The target is the pyocin activator protein PrtN from Chromobacteriaceae, possibly just one domain of it.

Target sequence: MSKTEWLLMARYQTPSIPLATVCEEHFGLTEHEANRAASRNKLPVPTYRVGESKRSPRHIHINDLAALIDRRHAEAQRSWRTSQV

Starting nanobody, numbered sequentially along the chain: QVQLVESGGGLVQAGGSLRLSCAASGFTGPIALVYWYRQAPGKEREWVAAILTKTGQTRYADSVKGRFTISRDNAKNTVYLQMNSLKPEDTAVYYCNVVEVSKSRRLSEYWGQGTQVTVSA

Co-folded model of the target and the binder:
């Protein structure tokens, strides 16, 4: 388990996180906007439904959220170093 | 009021063992993570071990793998660091660092006062 996964697990206490719980903080979207983006495959991580109904809540997996955070961090570090000439 | 009390430090000969305890009280939310750190004189504080309290998953610094074991007693709300095969380079003040998670999923970090471990040659 990566360091980022450890901190996310500490914060959310579950490996499968409701999209509504994280959409504003991690994606800058309201729940409605996040669900629309998910239905169009426009979110930066995969989503899945917990139940069989298309009305069941969408979730994201903590591994995918952690990978996204780490990628964005790595990209930001590279860009920041380049600007420090 | 949140309190963390480390205990179990002391003087021990190289090759010996000690068991450190971190007793936690006064928390209103679940404890999510516990870390052990150490700080030798003139050095920066370094991470030693971690436990994720819900799953029991553990991690260790390479310098202590196979020698140190972190564990938790849920009934006593206490975390332990079992230190075996101690070396003089393990000499440091050992601190527990507890991470609480609130209902709003905010993380709050707390530190103990530290307990001295001295390993003589």
């Amino acid at each position: 388990m990566s360091k980022t996964e450890w901190l996310l697990m500490a914060r959310y206490q579950t490996p499968s996180i409701p999209l509504a719980t994280v959409c504003e903080e991690h994606f800058g979207l309201t729940e409605h906007e996040a669900n629309r983006a998910a239905s169009r495959n426009k979110l930066p991580v995969p989503t899945y439904r917990v139940g069989e109904s298309k009305r069941s809540p969408r979730h994201i997996h903590i591994n995918d959220l952690a990978a996204l955070i780490d990628r964005r961090h790595a990209e930001a570090q590279r860009s920041w170093r380049t600007s420090q000439v | 009021q949140v309190q963390l009390v480390e205990s179990g430090g002391g003087l021990v000969q190289a090759g010996g063992s000690l068991r450190l305890s971190c007793a936690a009280s006064g928390f209103t939310g679940p404890i999510a993570l516990v870390y052990w750190y150490r700080q030798a004189p003139g050095k920066e504080r370094e991470w030693v071990a971690a436990i994720l309290t819900k799953t029991g998953q553990t991690r260790y610094a390479d310098s202590v793998k196979g020698r140190f074991t972190i564990s938790r007693d849920n009934a006593k709300n206490t975390v332990y660091l079992q230190m075996n095969s101690l070396k003089p380079e393990d000499t440091a003040v050992y601190y527990c660092n507890v991470v609480e998670v609130s209902k709003s999923r905010r993380l709050s970090e707390y530190w103990g006062q530290g307990t001295q471990v001295t390993v003589s040659a």

All structures and binding outcomes here are computed predictions, and none comes from an assay.

The first step pairs p.Leu52Pro in the nanobody's CDR2 with p.Leu107Tyr in CDR3. Leu52 rests against the target's Met1, Trp6 and Met9, and Leu107 against its Ala10 and Arg11. The pair is predicted to be deleterious, so the starting design remains the parent, the best design so far. The model cannot place the variant with confidence. Proline may distort CDR2, or tyrosine may be too bulky.

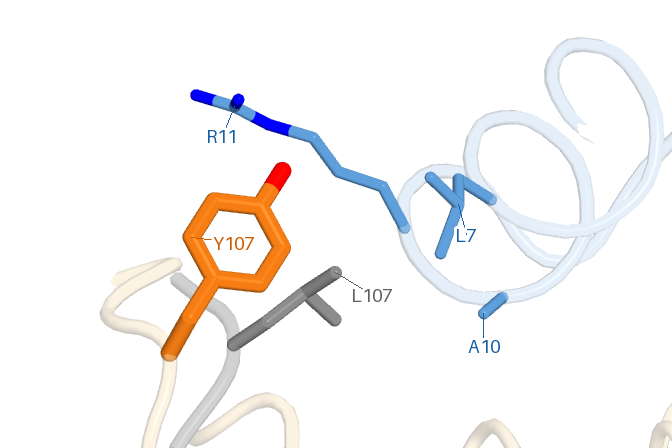
The p.Leu107Tyr swap is overlaid on the parent's pose near target Leu7, Ala10 and Arg11, with the old side chain gray, the new one orange and target residues blue. The close-ups each come from a single predicted structure, whose polar contacts are dashed; the text follows the consensus of the predictions, so the two can differ.

Next is p.Val99Tyr, at a CDR3 position with no consistent target contact. This swap is expected to enhance affinity greatly, and the variant becomes the parent. Tyr99 lies against target Leu7, which the binder's Leu107 now reaches too. Leu52 lets go of target Met1, and Lys54 loses its hydrogen bond to the target's Gln13 backbone. The ring probably covers a hydrophobic surface that valine is too short to reach.

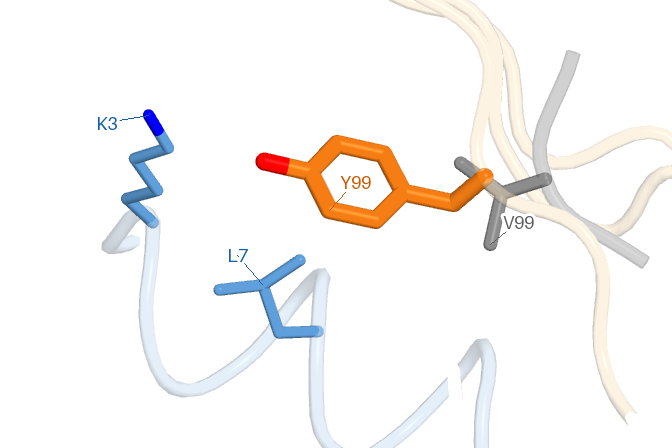
The p.Val99Tyr swap is shown with target Lys3 and Leu7.

Two CDR3 swaps follow, p.Val101Ile and p.Arg105Gly. Val101 touches target Arg11, while Arg105 makes a backbone hydrogen bond to that residue and leans on target Tyr12. By the model, this variant is much less likely to bind. Ile101 keeps its contact, but Gly105 only grazes Arg11, without the hydrogen bond or the Tyr12 packing. That points to the glycine, which could also loosen the loop, though neither swap is tested alone.

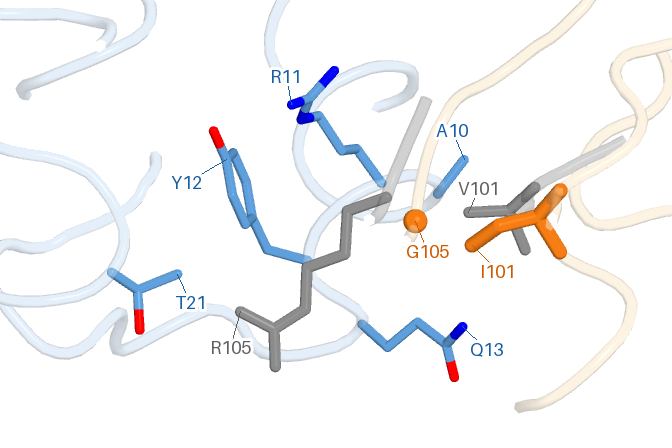
Here p.Val101Ile and p.Arg105Gly appear with target Ala10, Arg11, Tyr12, Gln13 and Thr21.

In CDR2, p.Thr55Leu replaces a threonine that just brushes target Met9. The swap is predicted to be neutral and is not kept. Leucine does settle against Met9, a sensible hydrophobic pairing, but the contact may be too peripheral to matter.

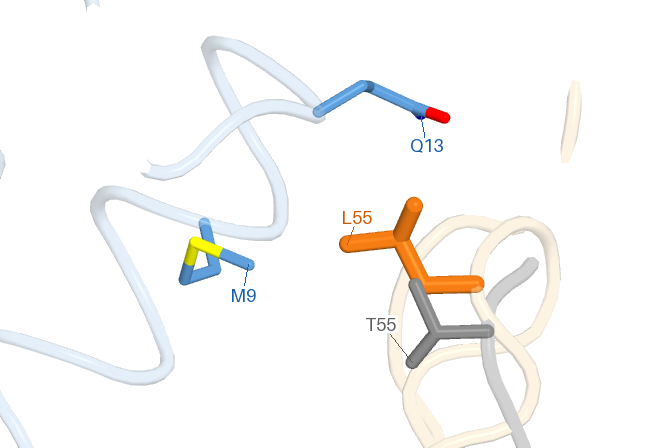
The p.Thr55Leu swap is drawn beside target Met9 and Gln13.

The next step combines p.Lys54Pro, p.Tyr99Asp and p.Leu107Pro. In the parent, Lys54 touches target Gln13, Tyr99 covers target Leu7, and Leu107 spans target Leu7, Ala10 and Arg11. The trio scores far below the parent, and no reliable pose emerges. Aspartate brings a charge to a hydrophobic contact, and each proline restricts the backbone and removes an amide hydrogen, so any of them could be responsible.

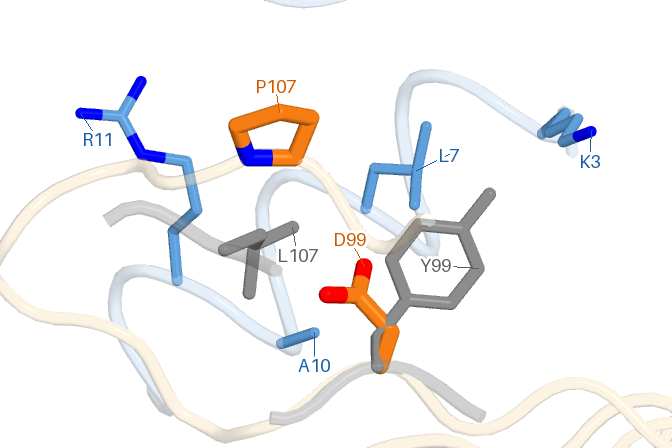
The p.Leu107Pro and p.Tyr99Asp swaps are overlaid on the parent's pose with target Lys3, Leu7, Ala10 and Arg11.

Then come p.Leu33Phe, p.Gln57Val and p.Arg106Gln, one in each CDR. Leu33 nestles among the target's helical residues Trp6, Leu7 and Ala10. Gln57 skims target Trp6 and Met9, and Arg106 has no stable partner. Together the swaps are predicted to be very harmful, and the binding mode becomes uncertain. Crowding by phenylalanine is my first suspect, since Leu33 is the most engaged of these residues.

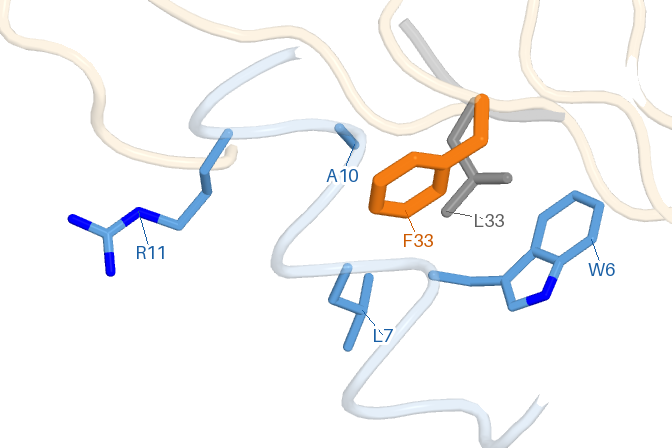
The p.Leu33Phe swap is overlaid on the parent's pose with target Trp6, Leu7, Ala10 and Arg11.

With p.Tyr35Phe, a CDR1 ring in faint contact with target Lys3 and Trp6 loses its hydroxyl. This is predicted to be harmless but no improvement, so the parent stands. Phe35 sits more firmly against both residues, which suggests that the ring is enough here and the hydroxyl is dispensable.

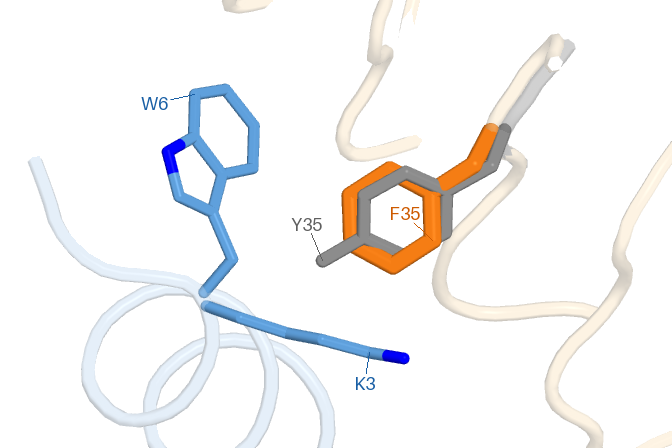
The p.Tyr35Phe swap is shown with target Lys3 and Trp6.

Another step joins p.Leu52Phe to p.Arg106Leu. Leu52 now fits against target Trp6, Met9 and Ala10, while Arg106 still lacks a steady contact. The pair is expected to reduce affinity sharply, and the model finds no convincing pose. The space at 52 may be too tight for a ring, although losing Arg106 could also matter.

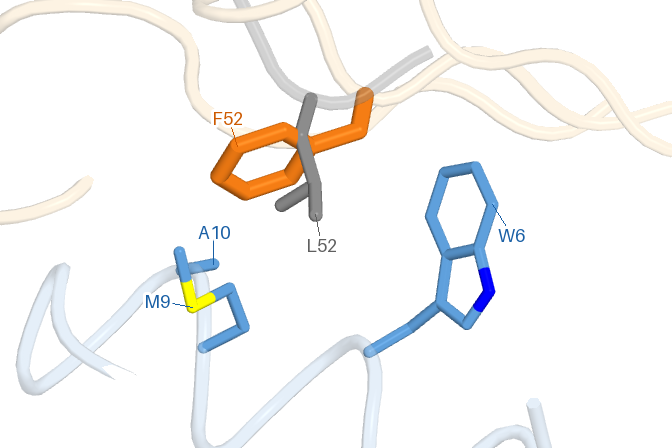
The p.Leu52Phe swap is seen with target Trp6, Met9 and Ala10.

Now p.Leu33Val, p.Leu52Ile and p.Arg105Asn go in together. Both leucines touch target Trp6 and Ala10, with Leu33 also on Leu7 and Leu52 on Met9. Arg105 holds its backbone bond to target Arg11 and its contact with Tyr12. The combination is predicted to be strongly deleterious, with no dependable placement. Valine and isoleucine branch next to the backbone, so they may fit poorly where leucine fits well, and asparagine offers Tyr12 less surface.

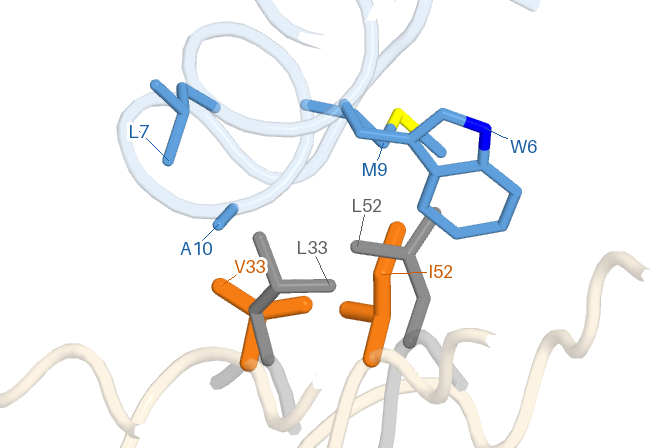
The p.Leu52Ile and p.Leu33Val swaps appear with target Trp6, Leu7, Met9 and Ala10.

The following step brings p.Lys54Tyr, p.Gln57Val and p.Val101Arg. On the target, Lys54 touches Gln13, Gln57 grazes Trp6 and Met9, and Val101 meets Arg11. This variant scores above the parent and replaces it. Tyr54 stays on Gln13, and Val57 packs against Trp6. Arg101 lies along Gln13 and hydrogen bonds to the backbone of Ala10 and Arg11. Arginine suits the free carbonyls often found where a helix ends, an appealing explanation, but the credit belongs to the set.

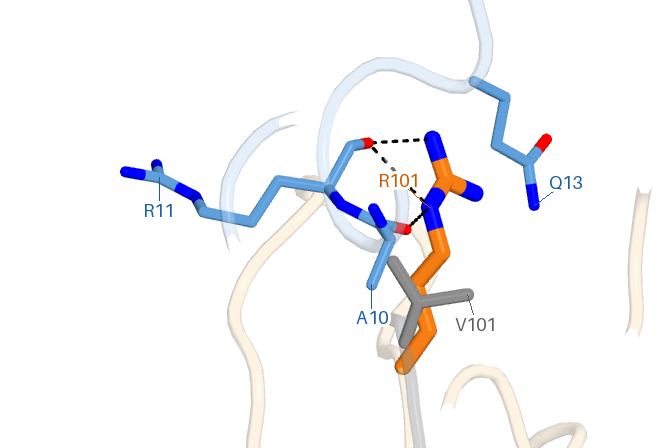
The p.Val101Arg swap is drawn with target Ala10, Arg11 and Gln13.

On this parent come p.Tyr54Phe and p.Arg105Ile. Tyr54 rests on target Gln13, and Arg105 engages target Arg11 and Tyr12 as before. The variant scores about level with the parent and is set aside. Phe54 keeps Gln13 and adds target Met9, while Ile105 preserves both the backbone bond and the Tyr12 contact. Position 105 therefore seems to need nonpolar bulk more than charge, which fits the earlier results with glycine and asparagine.

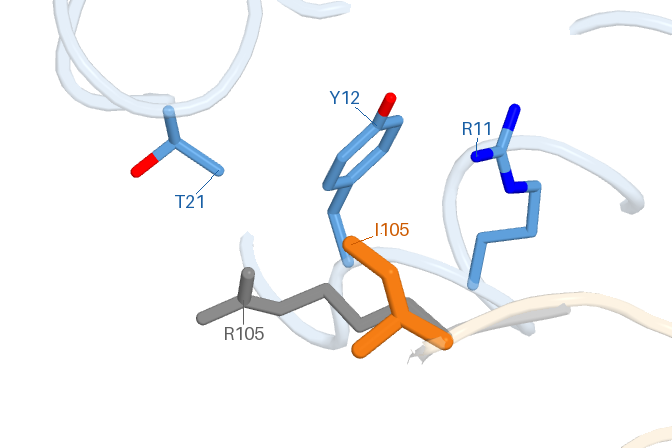
The p.Arg105Ile swap is shown with target Arg11, Tyr12 and Thr21.

Next, p.Tyr54Lys and p.Tyr99Val restore two starting residues, replacing the rings on target Gln13 and Leu7, respectively. The model rates this variant as far less likely to bind. Lys54 still touches Gln13, but Val99 has no lasting contact. The binder's Leu33 also loses target Leu7, and its Tyr35 and Tyr37 lose their packing and hydrogen bond, respectively, to target Lys3. Arg101 gains packing on target Arg11. Given the earlier effect of p.Val99Tyr alone, losing that ring is probably the main cost.

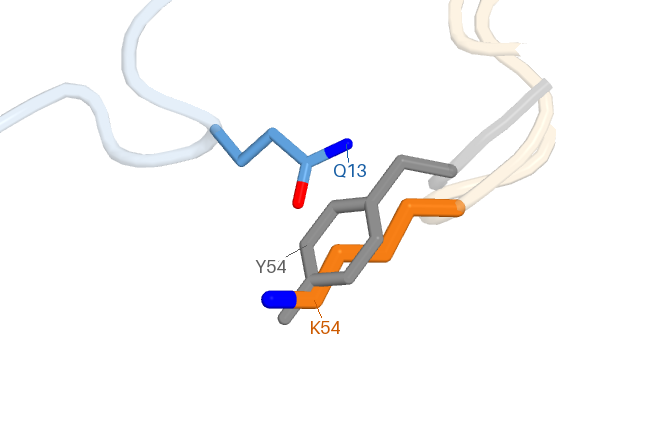
The p.Tyr54Lys swap is seen beside target Gln13.

The p.Thr55Leu swap returns on the current parent, where Thr55 again only skims target Met9. It is predicted to be neutral and is not retained. This time leucine hardly reaches Met9 either. The binder's Arg106 loses a salt bridge with target Glu25 but also moves away from the like charge of target Arg11, changes that may offset each other.

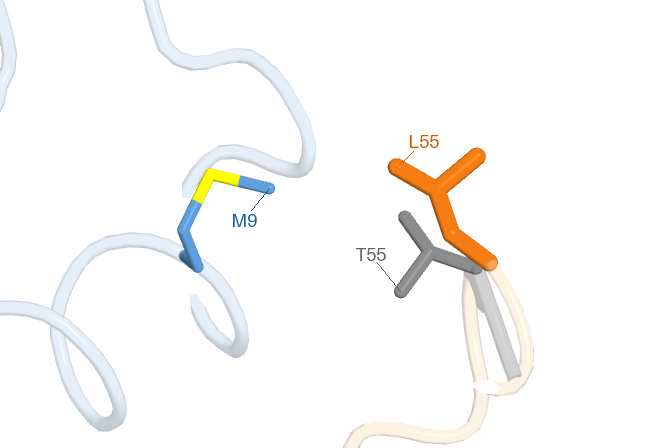
The p.Thr55Leu swap is drawn with target Met9.

In CDR1, p.Ala32Arg is paired with p.Leu33Phe. Ala32 sits against target Ala10, and Leu33 against target Trp6, Leu7 and Ala10. The pair is predicted to be highly deleterious, leaving no trustworthy pose. Both swaps add bulk where the nanobody already lies close to the helix, so crowding is plausible. That fits the earlier Phe33 variant, though neither step isolates the phenylalanine.

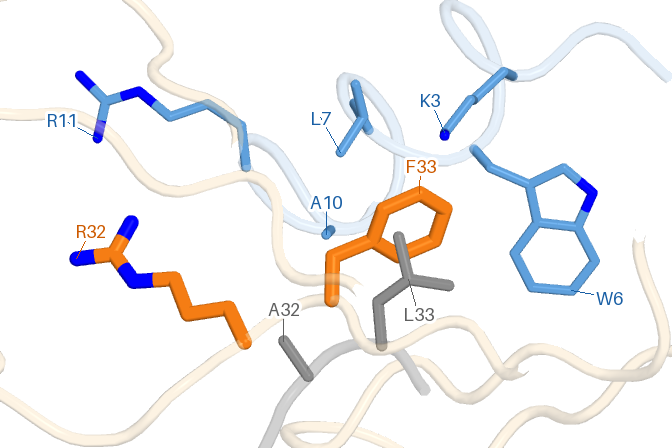
The p.Leu33Phe and p.Ala32Arg swaps appear with target Lys3, Trp6, Leu7, Ala10 and Arg11.

Two familiar swaps, p.Tyr35Phe and p.Thr55Leu, are now combined. Tyr35 lies against target Lys3, and Thr55 brushes target Met9. Together they are predicted to be helpful, and both carry forward into a new parent. Phe35 adds target Trp6, while Leu55 only grazes target Met9 and Gln13. The binder gives up Tyr37's hydrogen bond to target Lys3 and Arg106's salt bridge with target Glu25. Each swap looked neutral alone, though Phe35 was tested on an older parent, and the contacts do not fully explain the gain.

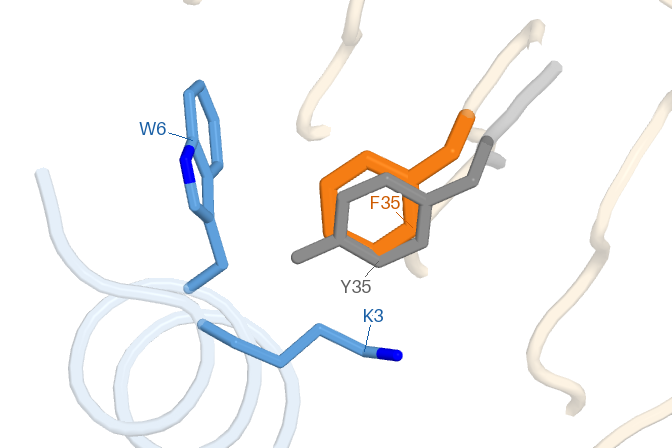
The p.Tyr35Phe swap is shown next to target Lys3 and Trp6.

After that come p.Leu33Gly and p.Leu107Phe. Both leucines touch target Leu7 and Ala10, with Leu33 extending to Trp6 and Leu107 to Arg11. The variant scores well below the parent, a large drop, and cannot be positioned confidently. Glycine probably leaves a hole in the hydrophobic center, while phenylalanine may overfill the neighboring space.

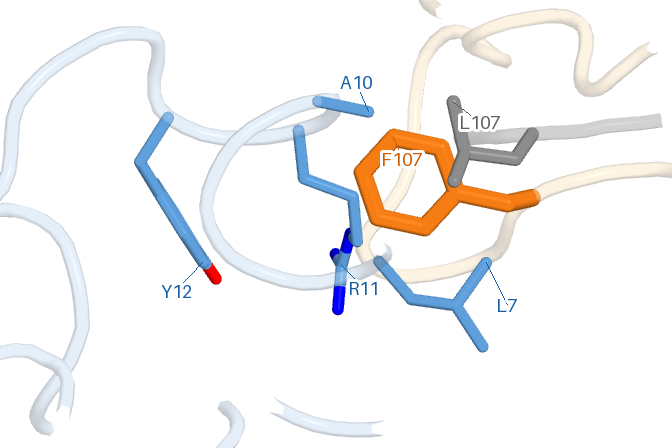
The p.Leu107Phe swap is overlaid on the parent's pose with target Leu7, Ala10, Arg11 and Tyr12.

In CDR3, p.Tyr99Ile and p.Leu107Glu replace two residues that share target Leu7, with Leu107 also touching Ala10 and Arg11. The pair is expected to reduce affinity substantially, and the pose is again unresolved. Isoleucine, like valine, may lack tyrosine's reach. Glutamate could in principle pair with Arg11, but would put a charge against Leu7 and Ala10.

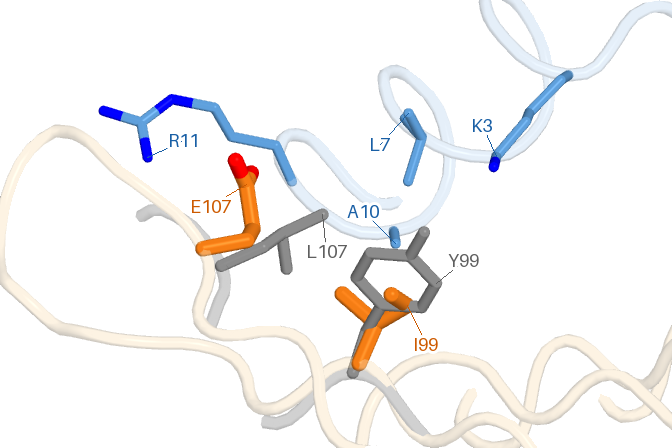
The p.Leu107Glu and p.Tyr99Ile swaps are drawn with target Lys3, Leu7, Ala10 and Arg11.

The p.Leu33Ile swap changes the branching of the side chain lying on target Trp6, Leu7 and Ala10. It is predicted to be harmful, so leucine stays. Ile33 keeps Trp6 and Ala10 but loses Leu7. The binder's Phe35 picks up Leu7, and target Lys3 gains a hydrogen bond from Tyr37 and packing from Tyr99, evidently without making up the difference. Since these side chains are isomers, shape is the likely cause.

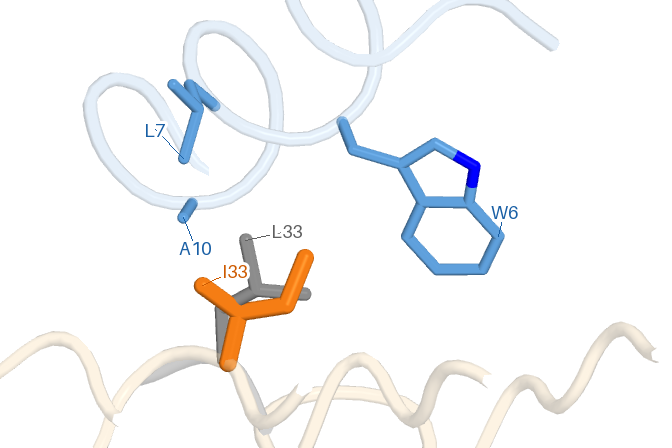
The p.Leu33Ile swap is seen with target Trp6, Leu7 and Ala10.

The best design overall carries p.Tyr35Phe, p.Lys54Tyr, p.Thr55Leu, p.Gln57Val, p.Val99Tyr and p.Val101Arg. It scores far above the starting nanobody and has a confidently predicted interface.

Final sequence: QVQLVESGGGLVQAGGSLRLSCAASGFTGPIALVFWYRQAPGKEREWVAAILTYLGVTRYADSVKGRFTISRDNAKNTVYLQMNSLKPEDTAVYYCNVYERSKSRRLSEYWGQGTQVTVSA

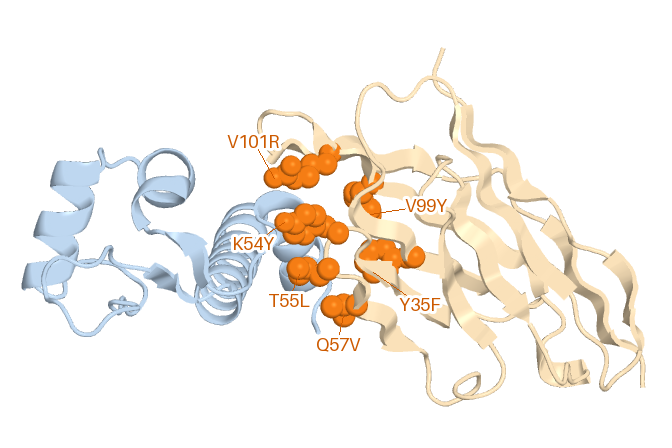
The whole final complex shows the target in pale blue, the binder in pale orange and the side chains that differ from the start as orange spheres.

The predictions favor close hydrophobic coverage of the target's helical Trp6, Leu7, Met9 and Ala10. On the binder, that means leucines at 33, 52 and 107, a small Ala32 facing target Ala10, and Tyr99 reaching target Leu7. Phe35, Ala50, Val57 and Arg59 surround target Trp6. The clearest evidence is for Tyr99 and Leu33, where single swaps isolate the effect.

Toward the end of that helix, the favored design uses Arg101 to bond to the target backbone and an aromatic residue at 54 against target Gln13. Position 105 appears to need enough side chain to cover target Tyr12, with arginine or isoleucine both serving. Leu55 is predicted to help only alongside Phe35.

The model disfavors shortening residue 99 or reshaping Leu33. On the weaker evidence of combined swaps, it also argues against prolines or acidic residues at the hydrophobic contacts, glycine at 33 or 105, a bulky residue at 32, and aromatic rings in place of Leu33, Leu52 or Leu107.